# Editing a nanobody against an EthD domain-containing protein

Target, an EthD domain-containing protein: MVKVIALYRVPLDPEAFERWYVQHLARIERIPHLRRVEVSRIWGTPAGASPFHLMVEMYFEDRAALEAALRSPEAAEASADLARAMAGQVLVMFADAFEEERSVGG

Starting nanobody, numbered sequentially along the chain: QVQLQESGGGLVQAGGSLRLSCTTSGRNVRLLLVSWFRQAPGEEREFVGAITADGDFIDYADSVKGRFTISRDNAKNTFYLQMNSLKTEDTAVYYCAAFVLDLSTGRPRKQYWGQGTQVTVSS

This is the structural model for those sequences.
């Protein structure tokens, strides 16, 4: 699997962020080849408060599926919405996703 | 834990109408977004439309815009898909899905899916 990671900074106006974010999810759901969306609410670090509020991970079967999705008008609309609303407030990254299933020493 | 149940599917002639229902249930959850998808045999699942749980925002796929309408009841636990001017290409299994916030734990948010309801449009 591969994924797109959107990492959102703590918003100045949490209620406005939540309202935008839910509408943004509706745009994400239109994206072809999207397999799964995971949402993590970030609540701290070992050193205390976190500068980040929310992490959204969007899963695709493989890099070819992600590339096809990124060429779609639906992904272009979602990217434009993100850029307009969250410039400087979100980090977007691509990653390979796999699990470490081995026991240490086993 | 959230459960979603679709109903209202069936056989209808082209040009006809159907209304699908999605009933949501669960303790200590807040709905964020309710969506309708459909899947014909051999096809990928296709987005149909979505409504925010508060009703502020509604969006539709281009293929159904002007023919389908999403709404909800006053109790905010039943969501409807009104399908008008049905075409044979609307034949599919229709699913409702929801993103929720679990109020007891807050994490993780995930999308829940119903079992689906068959819609068949004959000419």
């Amino acid at each position: 699997m591969v994924k797109v990671i959107a990492l959102y900074r703590v918003p100045l106006d949490p209620e406005a962020f939540e309202r935008w974010y839910v509408q943004h999810l509706a745009r994400i759901e239109r994206i072809p080849h999207l397999r799964r969306v995971e949402v993590s609410r970030i609540w701290g670090t070992p050193a205390g408060a976190s500068p980040f509020h929310l992490m959204v991970e969007m899963y695709f079967e493989d890099r070819a599926a992600l590339e096809a999705a990124l060429r779609s008008p639906e992904a272009a609309e979602a990217s434009a919405d993100l850029a307009r609303a969250m410039a400087g407030q979100v980090l977007v990254m691509f990653a390979d996703a796999f699990e470490e299933e081995r026991s240490v020493g086993g | 834990q959230v459960q979603l149940q679709e109903s209202g599917g069936g056989l209808v002639q082209a040009g006809g109408s159907l209304r699908l229902s999605c009933t949501t249930s669960g303790r200590n959850v807040r709905l964020l977004l309710v969506s309708w998808f459909r899947q014909a045999p051999g096809e990928e699942r296709e987005f149909v439309g979505a409504i925010t749980a508060d009703g502020d925002f509604i969006d539709y796929a281009d293929s159904v815009k002007g023919r389908f309408t999403i709404s909800r009841d006053n109790a905010k636990n039943t969501f409807y898909l009104q399908m008008n001017s049905l075409k044979t290409e609307d034949t599919a299994v229709y699913y409702c899905a929801a993103f929720v916030l679990d109020l007891s734990t807050g994490r993780p948010r995930k999308q829940y899916w119903g079992q689906g309801t068959q819609v068949t449009v004959s000419s």

All structures and outcomes here are computational predictions, and none has been checked by experiment.

## S35I

Binder S35, in CDR1, formed a hydrogen bond with target E29. In the S35I variant, the predicted interaction with the target was preserved, and the starting design remained the incumbent. The isoleucine packed against E29, while binder F57 picked up target R27. Added packing may have offset the lost hydrogen bond.

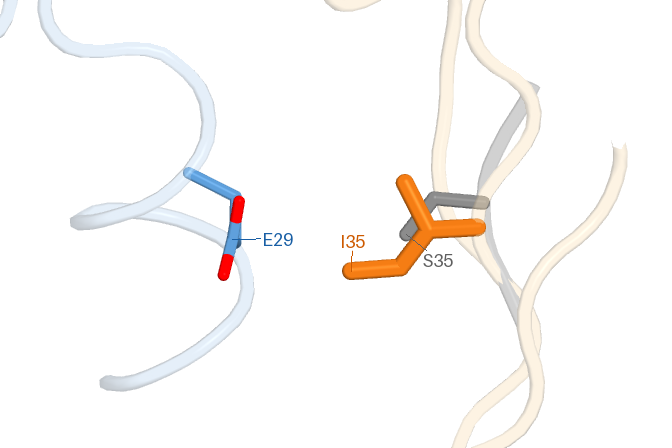
S35I beside target E29, with the old side chain in gray, the new one in orange and target residues in blue. Dashes in these pictures mark polar contacts in a single prediction; some don't hold up in repeat predictions, and the text doesn't count them.

## L33K+S35T

In CDR1, binder L33 lay against the target's helical residues V22, L25 and A26, while S35 bonded to target E29. The model suggested that L33K+S35T hindered recognition of the target, and the pair was dropped. No reliable pose emerged. Placing a charged lysine on a nonpolar patch was a plausible cost, though neither edit was tested alone.

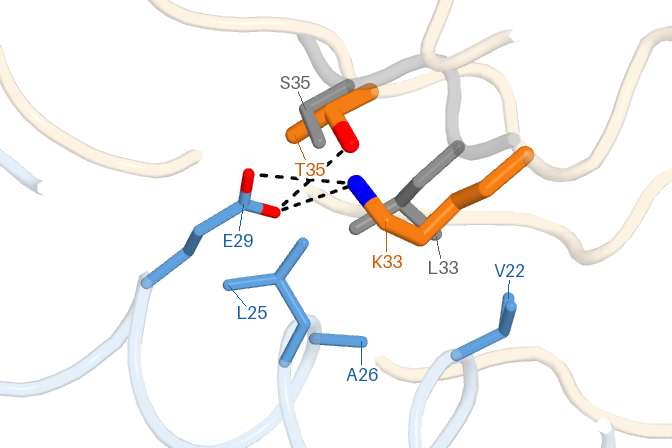
L33K+S35T with target V22, L25, A26 and E29.

## D56E+F57I

In CDR2, binder D56 had no consistent target contact, whereas F57 rested on target Q23 and A26. As I read the prediction, D56E+F57I was a large loss for binding, so the incumbent stood. The model could not place the variant with confidence. Losing the aromatic ring seemed a likelier cause than lengthening an acid outside the interface.

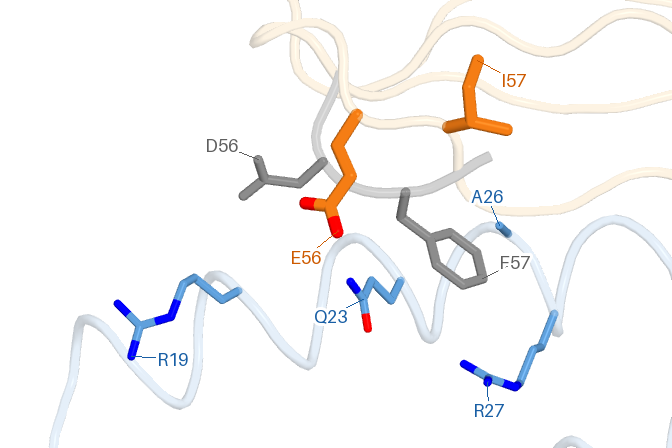
D56E+F57I with target R19, Q23, A26 and R27.

## Q111R

Binder Q111, in CDR3, was another hydrogen-bond partner of target E29. Versus the incumbent, Q111R was predicted to bind about equally well, and it was not kept. The arginine made a salt bridge with E29, and binder F57 gained contact with target R27. The charge pairing may only have repaid the cost of desolvating and ordering a long side chain.

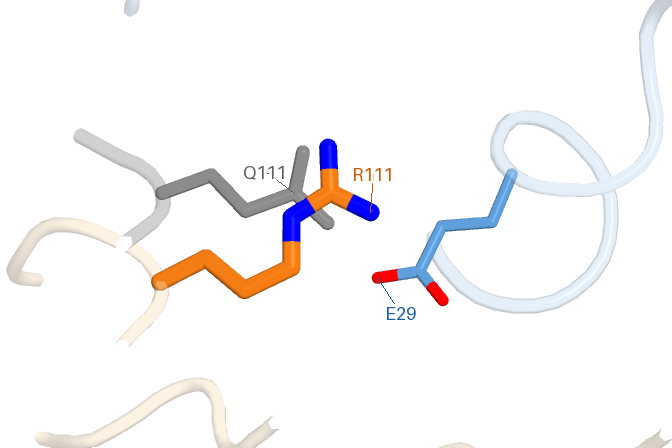
Q111R beside target E29.

## L33T+D56I

Binder L33 covered target V22, L25 and A26, while D56 lacked a steady partner. In the L33T+D56I variant, the modelled interaction was greatly weakened, and both edits were discarded. There was no trustworthy pose to inspect. The shorter, more polar threonine probably covered the patch poorly, but an effect of D56I on the CDR2 loop could not be excluded.

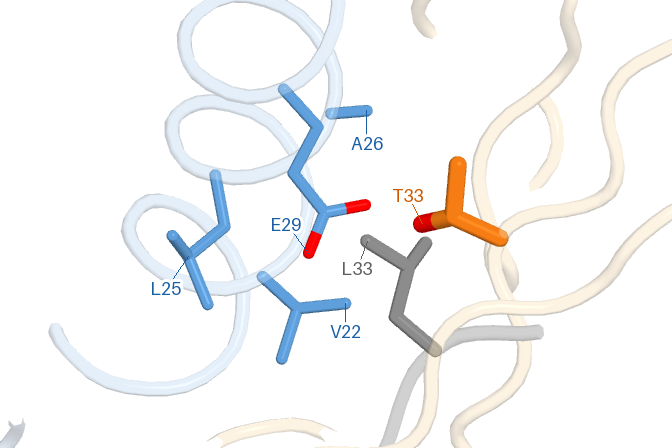
The L33T edit with target V22, L25, A26 and E29.

## R107F

Binder R107, in CDR3, only grazed target R41. The model suggested that R107F had little effect on recognition, leaving the incumbent in place. The phenylalanine packed against R41. Replacing a like charge with a ring might have been expected to help, and the contacts did not explain why it failed to.

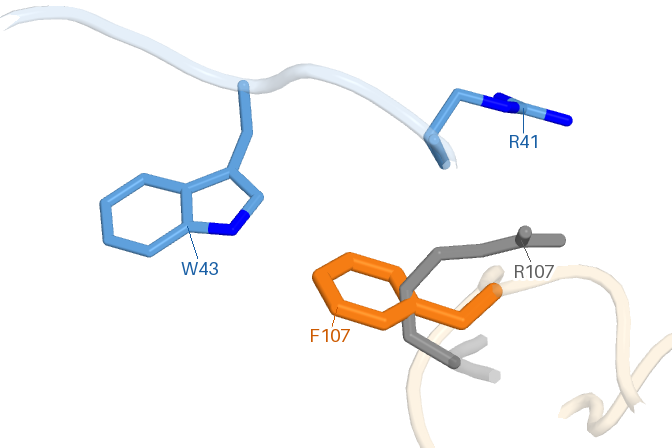
R107F with target R41 and W43, the old binder superimposed on the new pose.

## F99W

Binder F99, in CDR3, sat against target L25 and E29 on the helix and V37 on a strand. By my reading of the prediction, F99W was a gain for binding, and the variant became the incumbent.

The tryptophan kept the packing on L25 and V37, reached target V39 and formed a hydrogen bond with E29. Binder R109 also gained contact with target Y21. An indole offers both a broad nonpolar face and an NH donor, which likely suited a site where hydrophobic side chains adjoin a carboxylate.

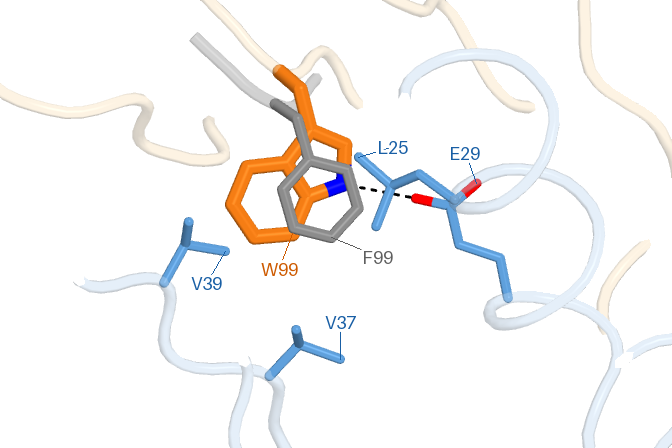
F99W with target L25, E29, V37 and V39.

## L32F+W99Y

Binder L32, in CDR1, touched target V22, while W99 spanned target L25, V37 and V39 and bonded to E29. Versus the incumbent, L32F+W99Y was predicted to bind far worse and was rejected. Its pose was too uncertain to interpret. Tyrosine may not have matched the indole's shape and donor position, or phenylalanine may have crowded V22.

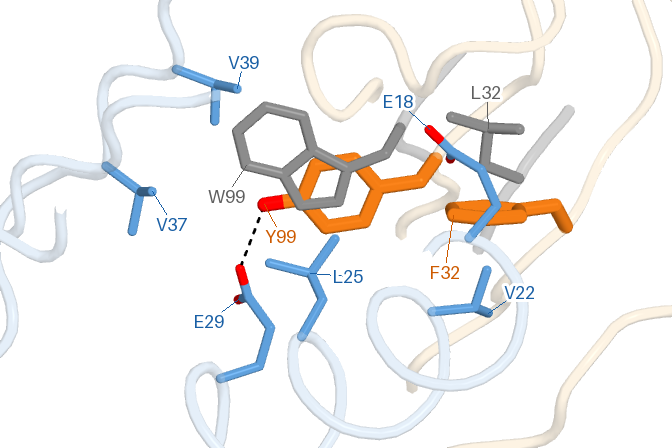
L32F+W99Y with target E18, V22, L25, E29, V37 and V39.

## S104G+R109T

In CDR3, binder S104 made no lasting target contact, while R109 formed a salt bridge with target E18 and leaned on Y21. In the S104G+R109T variant, the predicted interaction was strengthened, and both edits joined F99W in the incumbent.

G104 still had no steady partner, and T109 merely brushed target V39. The binder's own R30, however, took over the salt bridge with E18. That exchange may have covered for the lost arginine while glycine eased the loop's conformation, but neither edit could be credited separately.

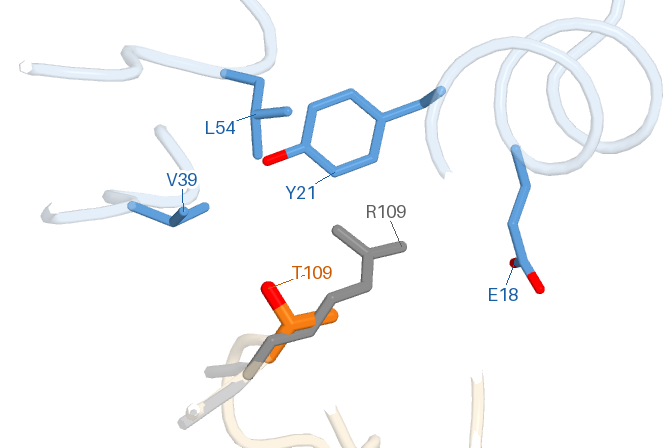
The R109T edit with target E18, Y21, V39 and L54.

## F57I

The ring of binder F57 lay over target Q23 and A26. The model suggested that F57I alone severely hindered recognition, so phenylalanine stayed. The isoleucine held no stable contact with the target. A like-charge approach between binder D62 and target E74 also disappeared, without rescuing the variant. A compact, branched side chain apparently could not reach across the helix as the flat ring had.

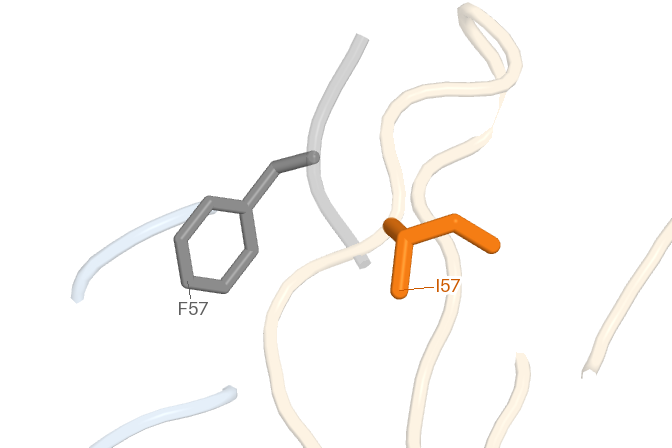
F57I with the old binder superimposed on the new pose and no target residue near enough to draw.

## L33F+G106L

In this incumbent, binder L33 contacted target L25 and A26, and G106 in CDR3 had no regular partner. I read the computed result for L33F+G106L as a large loss for binding, and neither edit was carried forward.

F33 touched target L25, A26 and E29, and L106 skimmed target R41. Binder T109 settled against target V39, but binder T52 lost target V22. The larger ring may have wedged the binder away from that part of the helix, or the loop may have needed glycine at 106.

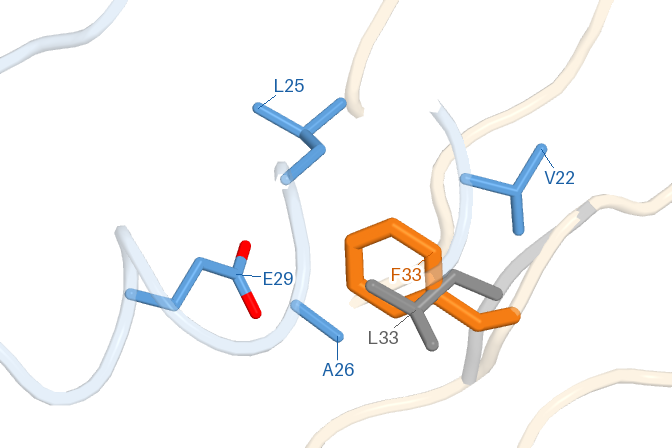
The L33F edit with target V22, L25, A26 and E29.

## P108A+T109R

In CDR3, binder P108 had no persistent target contact, and T109 made only glancing contact with target V39. Versus the incumbent, P108A+T109R was predicted to bind better. It became the new incumbent, retaining F99W and S104G.

A108 gained no steady contact. The restored R109 reclaimed target E18 from binder R30 and packed against target V39 and L54. Since one improvement had removed this arginine and another had returned it, the surrounding loop probably mattered. Removing proline may have let it sit more favorably, although P108A was not isolated.

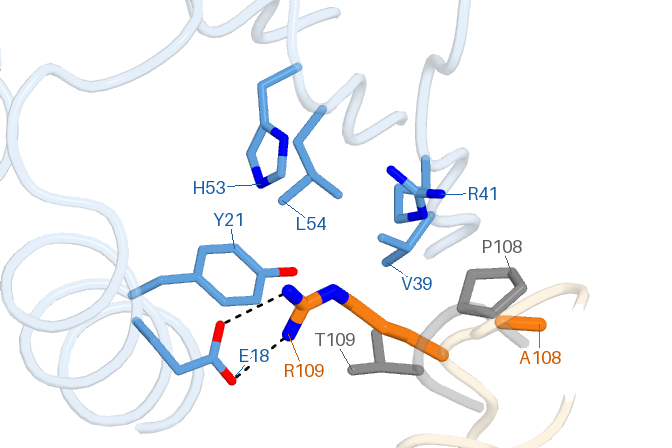
P108A+T109R with target E18, Y21, V39, R41, H53 and L54.

## T52Y+F57L

In CDR2, binder T52 touched target V22, and F57 now covered target Q23, A26 and R27. In the T52Y+F57L variant, the computed interaction was sharply weakened, and the incumbent was retained. The prediction gave no dependable pose. Removing the ring fitted the earlier losses at position 57, but a bulky tyrosine beside V22 could also have contributed.

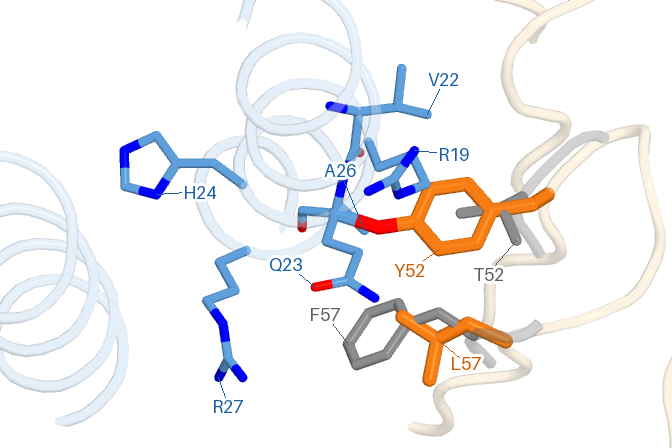
T52Y+F57L with target R19, V22, Q23, H24, A26 and R27.

## R109G

Binder R109 paired with target E18 and lay along V39 and L54. The model suggested that R109G hindered recognition, and arginine was kept. Glycine scarcely reached V39. Binder R30 again took up E18 and binder A108 met target R41, while binder F57 lost target R27. With E18 still paired, the missing side-chain packing on the target's strands was a likely cost, perhaps along with a looser loop.

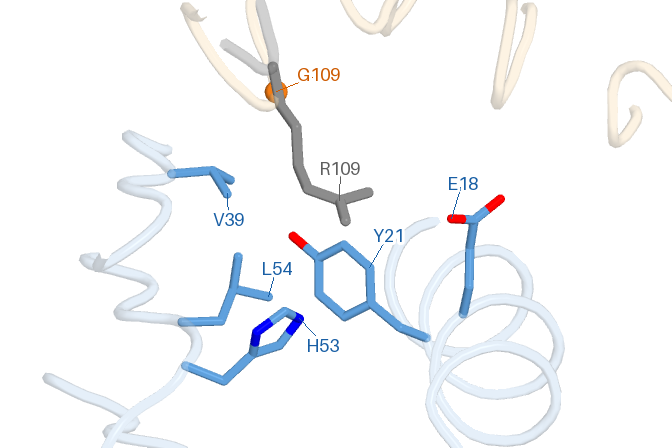
R109G with target E18, Y21, V39, H53 and L54.

## L33H+W99R

Binder L33 rested on target V22, L25 and A26, and W99 covered target L25, V37 and V39 while bonding to E29. As I saw it, L33H+W99R was a large predicted loss for binding, and it was set aside. No convincing pose was found. Both edits brought more polar groups to a hydrophobic surface, so either could have been responsible, even with E29 available to pair with the arginine.

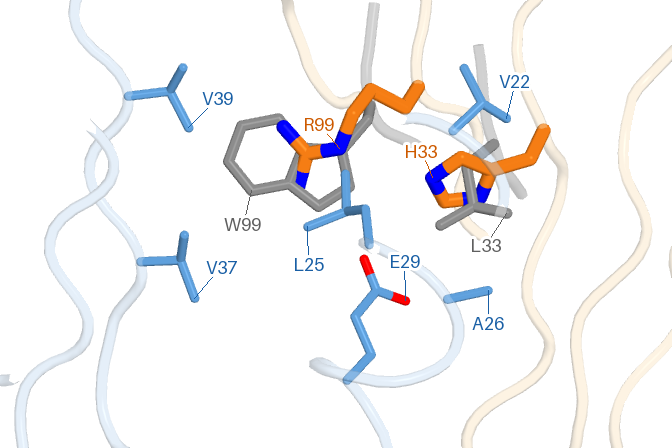
L33H+W99R with target V22, L25, A26, E29, V37 and V39.

## L33W

This edit changed only binder L33, on the target patch of V22, L25 and A26. Versus the incumbent, L33W was predicted to bind far worse, so leucine stayed. The model could not settle on a pose. Tryptophan was probably too large here. Together with the paired edits at this position, the result suggested a need for leucine's size and shape as well as its nonpolar character.

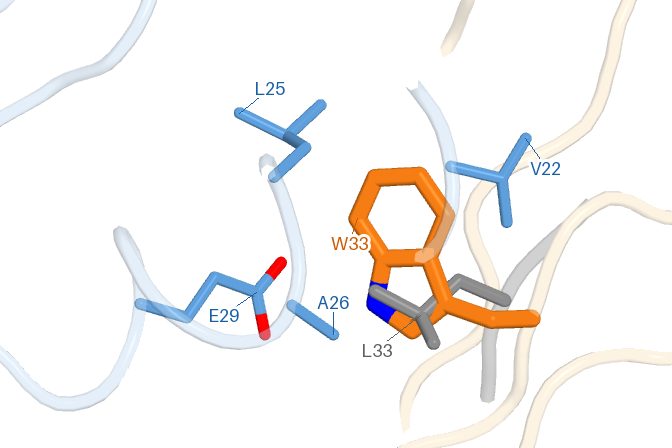
L33W with target V22, L25, A26 and E29.

## A50Y+D59R

In CDR2, binder A50 lightly touched target A26 and E29, and D59 formed a salt bridge with target R30. The model suggested that A50Y+D59R strongly hindered recognition, and the pair was dropped. Its contacts could not be assigned reliably. Reversing the charge facing target R30 could have caused repulsion, and tyrosine could have overfilled the space around position 50.

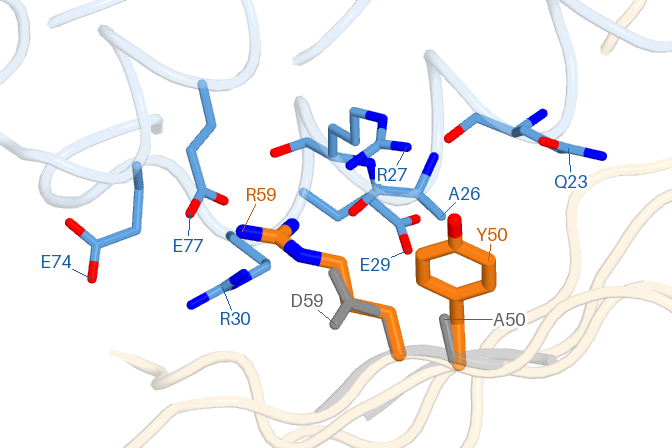
A50Y+D59R superimposed on the earlier design's pose, with target Q23, A26, R27, E29, R30, E74 and E77.

## R109V

Binder R109 bridged to target E18 and packed against V39 and L54. In my reading, R109V was a non-event for predicted binding, and the incumbent stood.

Valine kept the packing on V39, and binder R30 paired with E18. Binder F57 lost target R27, and binder R107 came near the like-charged target R41. Glycine had produced the same handover of E18 yet fared worse, which suggested that packing on V39 mattered more than a charge at position 109.

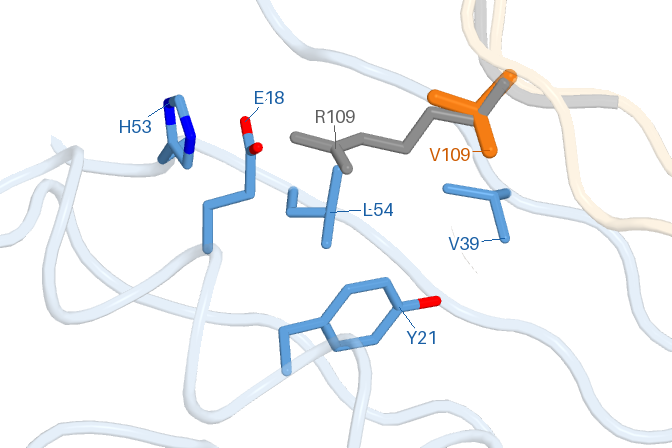
R109V with target E18, Y21, V39, H53 and L54.

## F99W+S104G+P108A

The best design overall carried F99W+S104G+P108A, with position 109 back at its original arginine. It was predicted to bind far better than the starting nanobody, with moderate confidence in the modelled interface.

Final sequence: QVQLQESGGGLVQAGGSLRLSCTTSGRNVRLLLVSWFRQAPGEEREFVGAITADGDFIDYADSVKGRFTISRDNAKNTFYLQMNSLKTEDTAVYYCAAWVLDLGTGRARKQYWGQGTQVTVSS

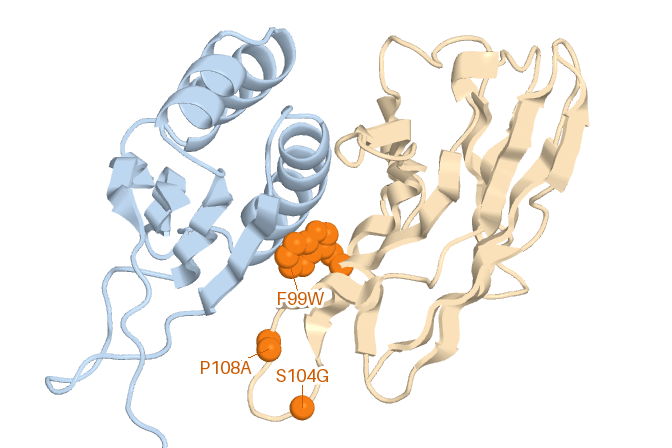
The whole final complex, with the target in pale blue, the binder in pale orange and the side chains changed by F99W+S104G+P108A as orange spheres.

The predictions favored a binder that closely fitted the target helix around V22, L25 and A26 and reached onto the adjoining strands. Three binder positions appeared to carry that fit: leucine at 33, a flat aromatic ring at 57 and tryptophan at 99, where hydrophobic packing came with a hydrogen bond to target E29. Binder L32 and T52 added contacts with target V22, and framework F37 and F47 packed against target E29.

Around that core, binder S35 and Q111 bonded to target E29, and neither isoleucine at 35 nor arginine at 111 offered an advantage. Binder E44 engaged target H33, while D59 and D62 paired with target R30. Two like-charge approaches remained, binder D62 near target E74 and binder K65 near target R30. In CDR3, the predictions favored a side chain at 109 able to pack on target V39, whether arginine or valine, with binder R109 or R30 pairing with target E18. G104 and A108 may have helped through loop shape, though each arrived with another edit.

The clearest things to avoid were tryptophan at 33 and isoleucine at 57, each a large predicted loss on its own. On the weaker evidence of paired edits, the predictions also disfavored polar residues or phenylalanine at 33, leucine at 57, tyrosine or arginine at 99, bulky rings at 32, 50 and 52, and a positive charge at 59.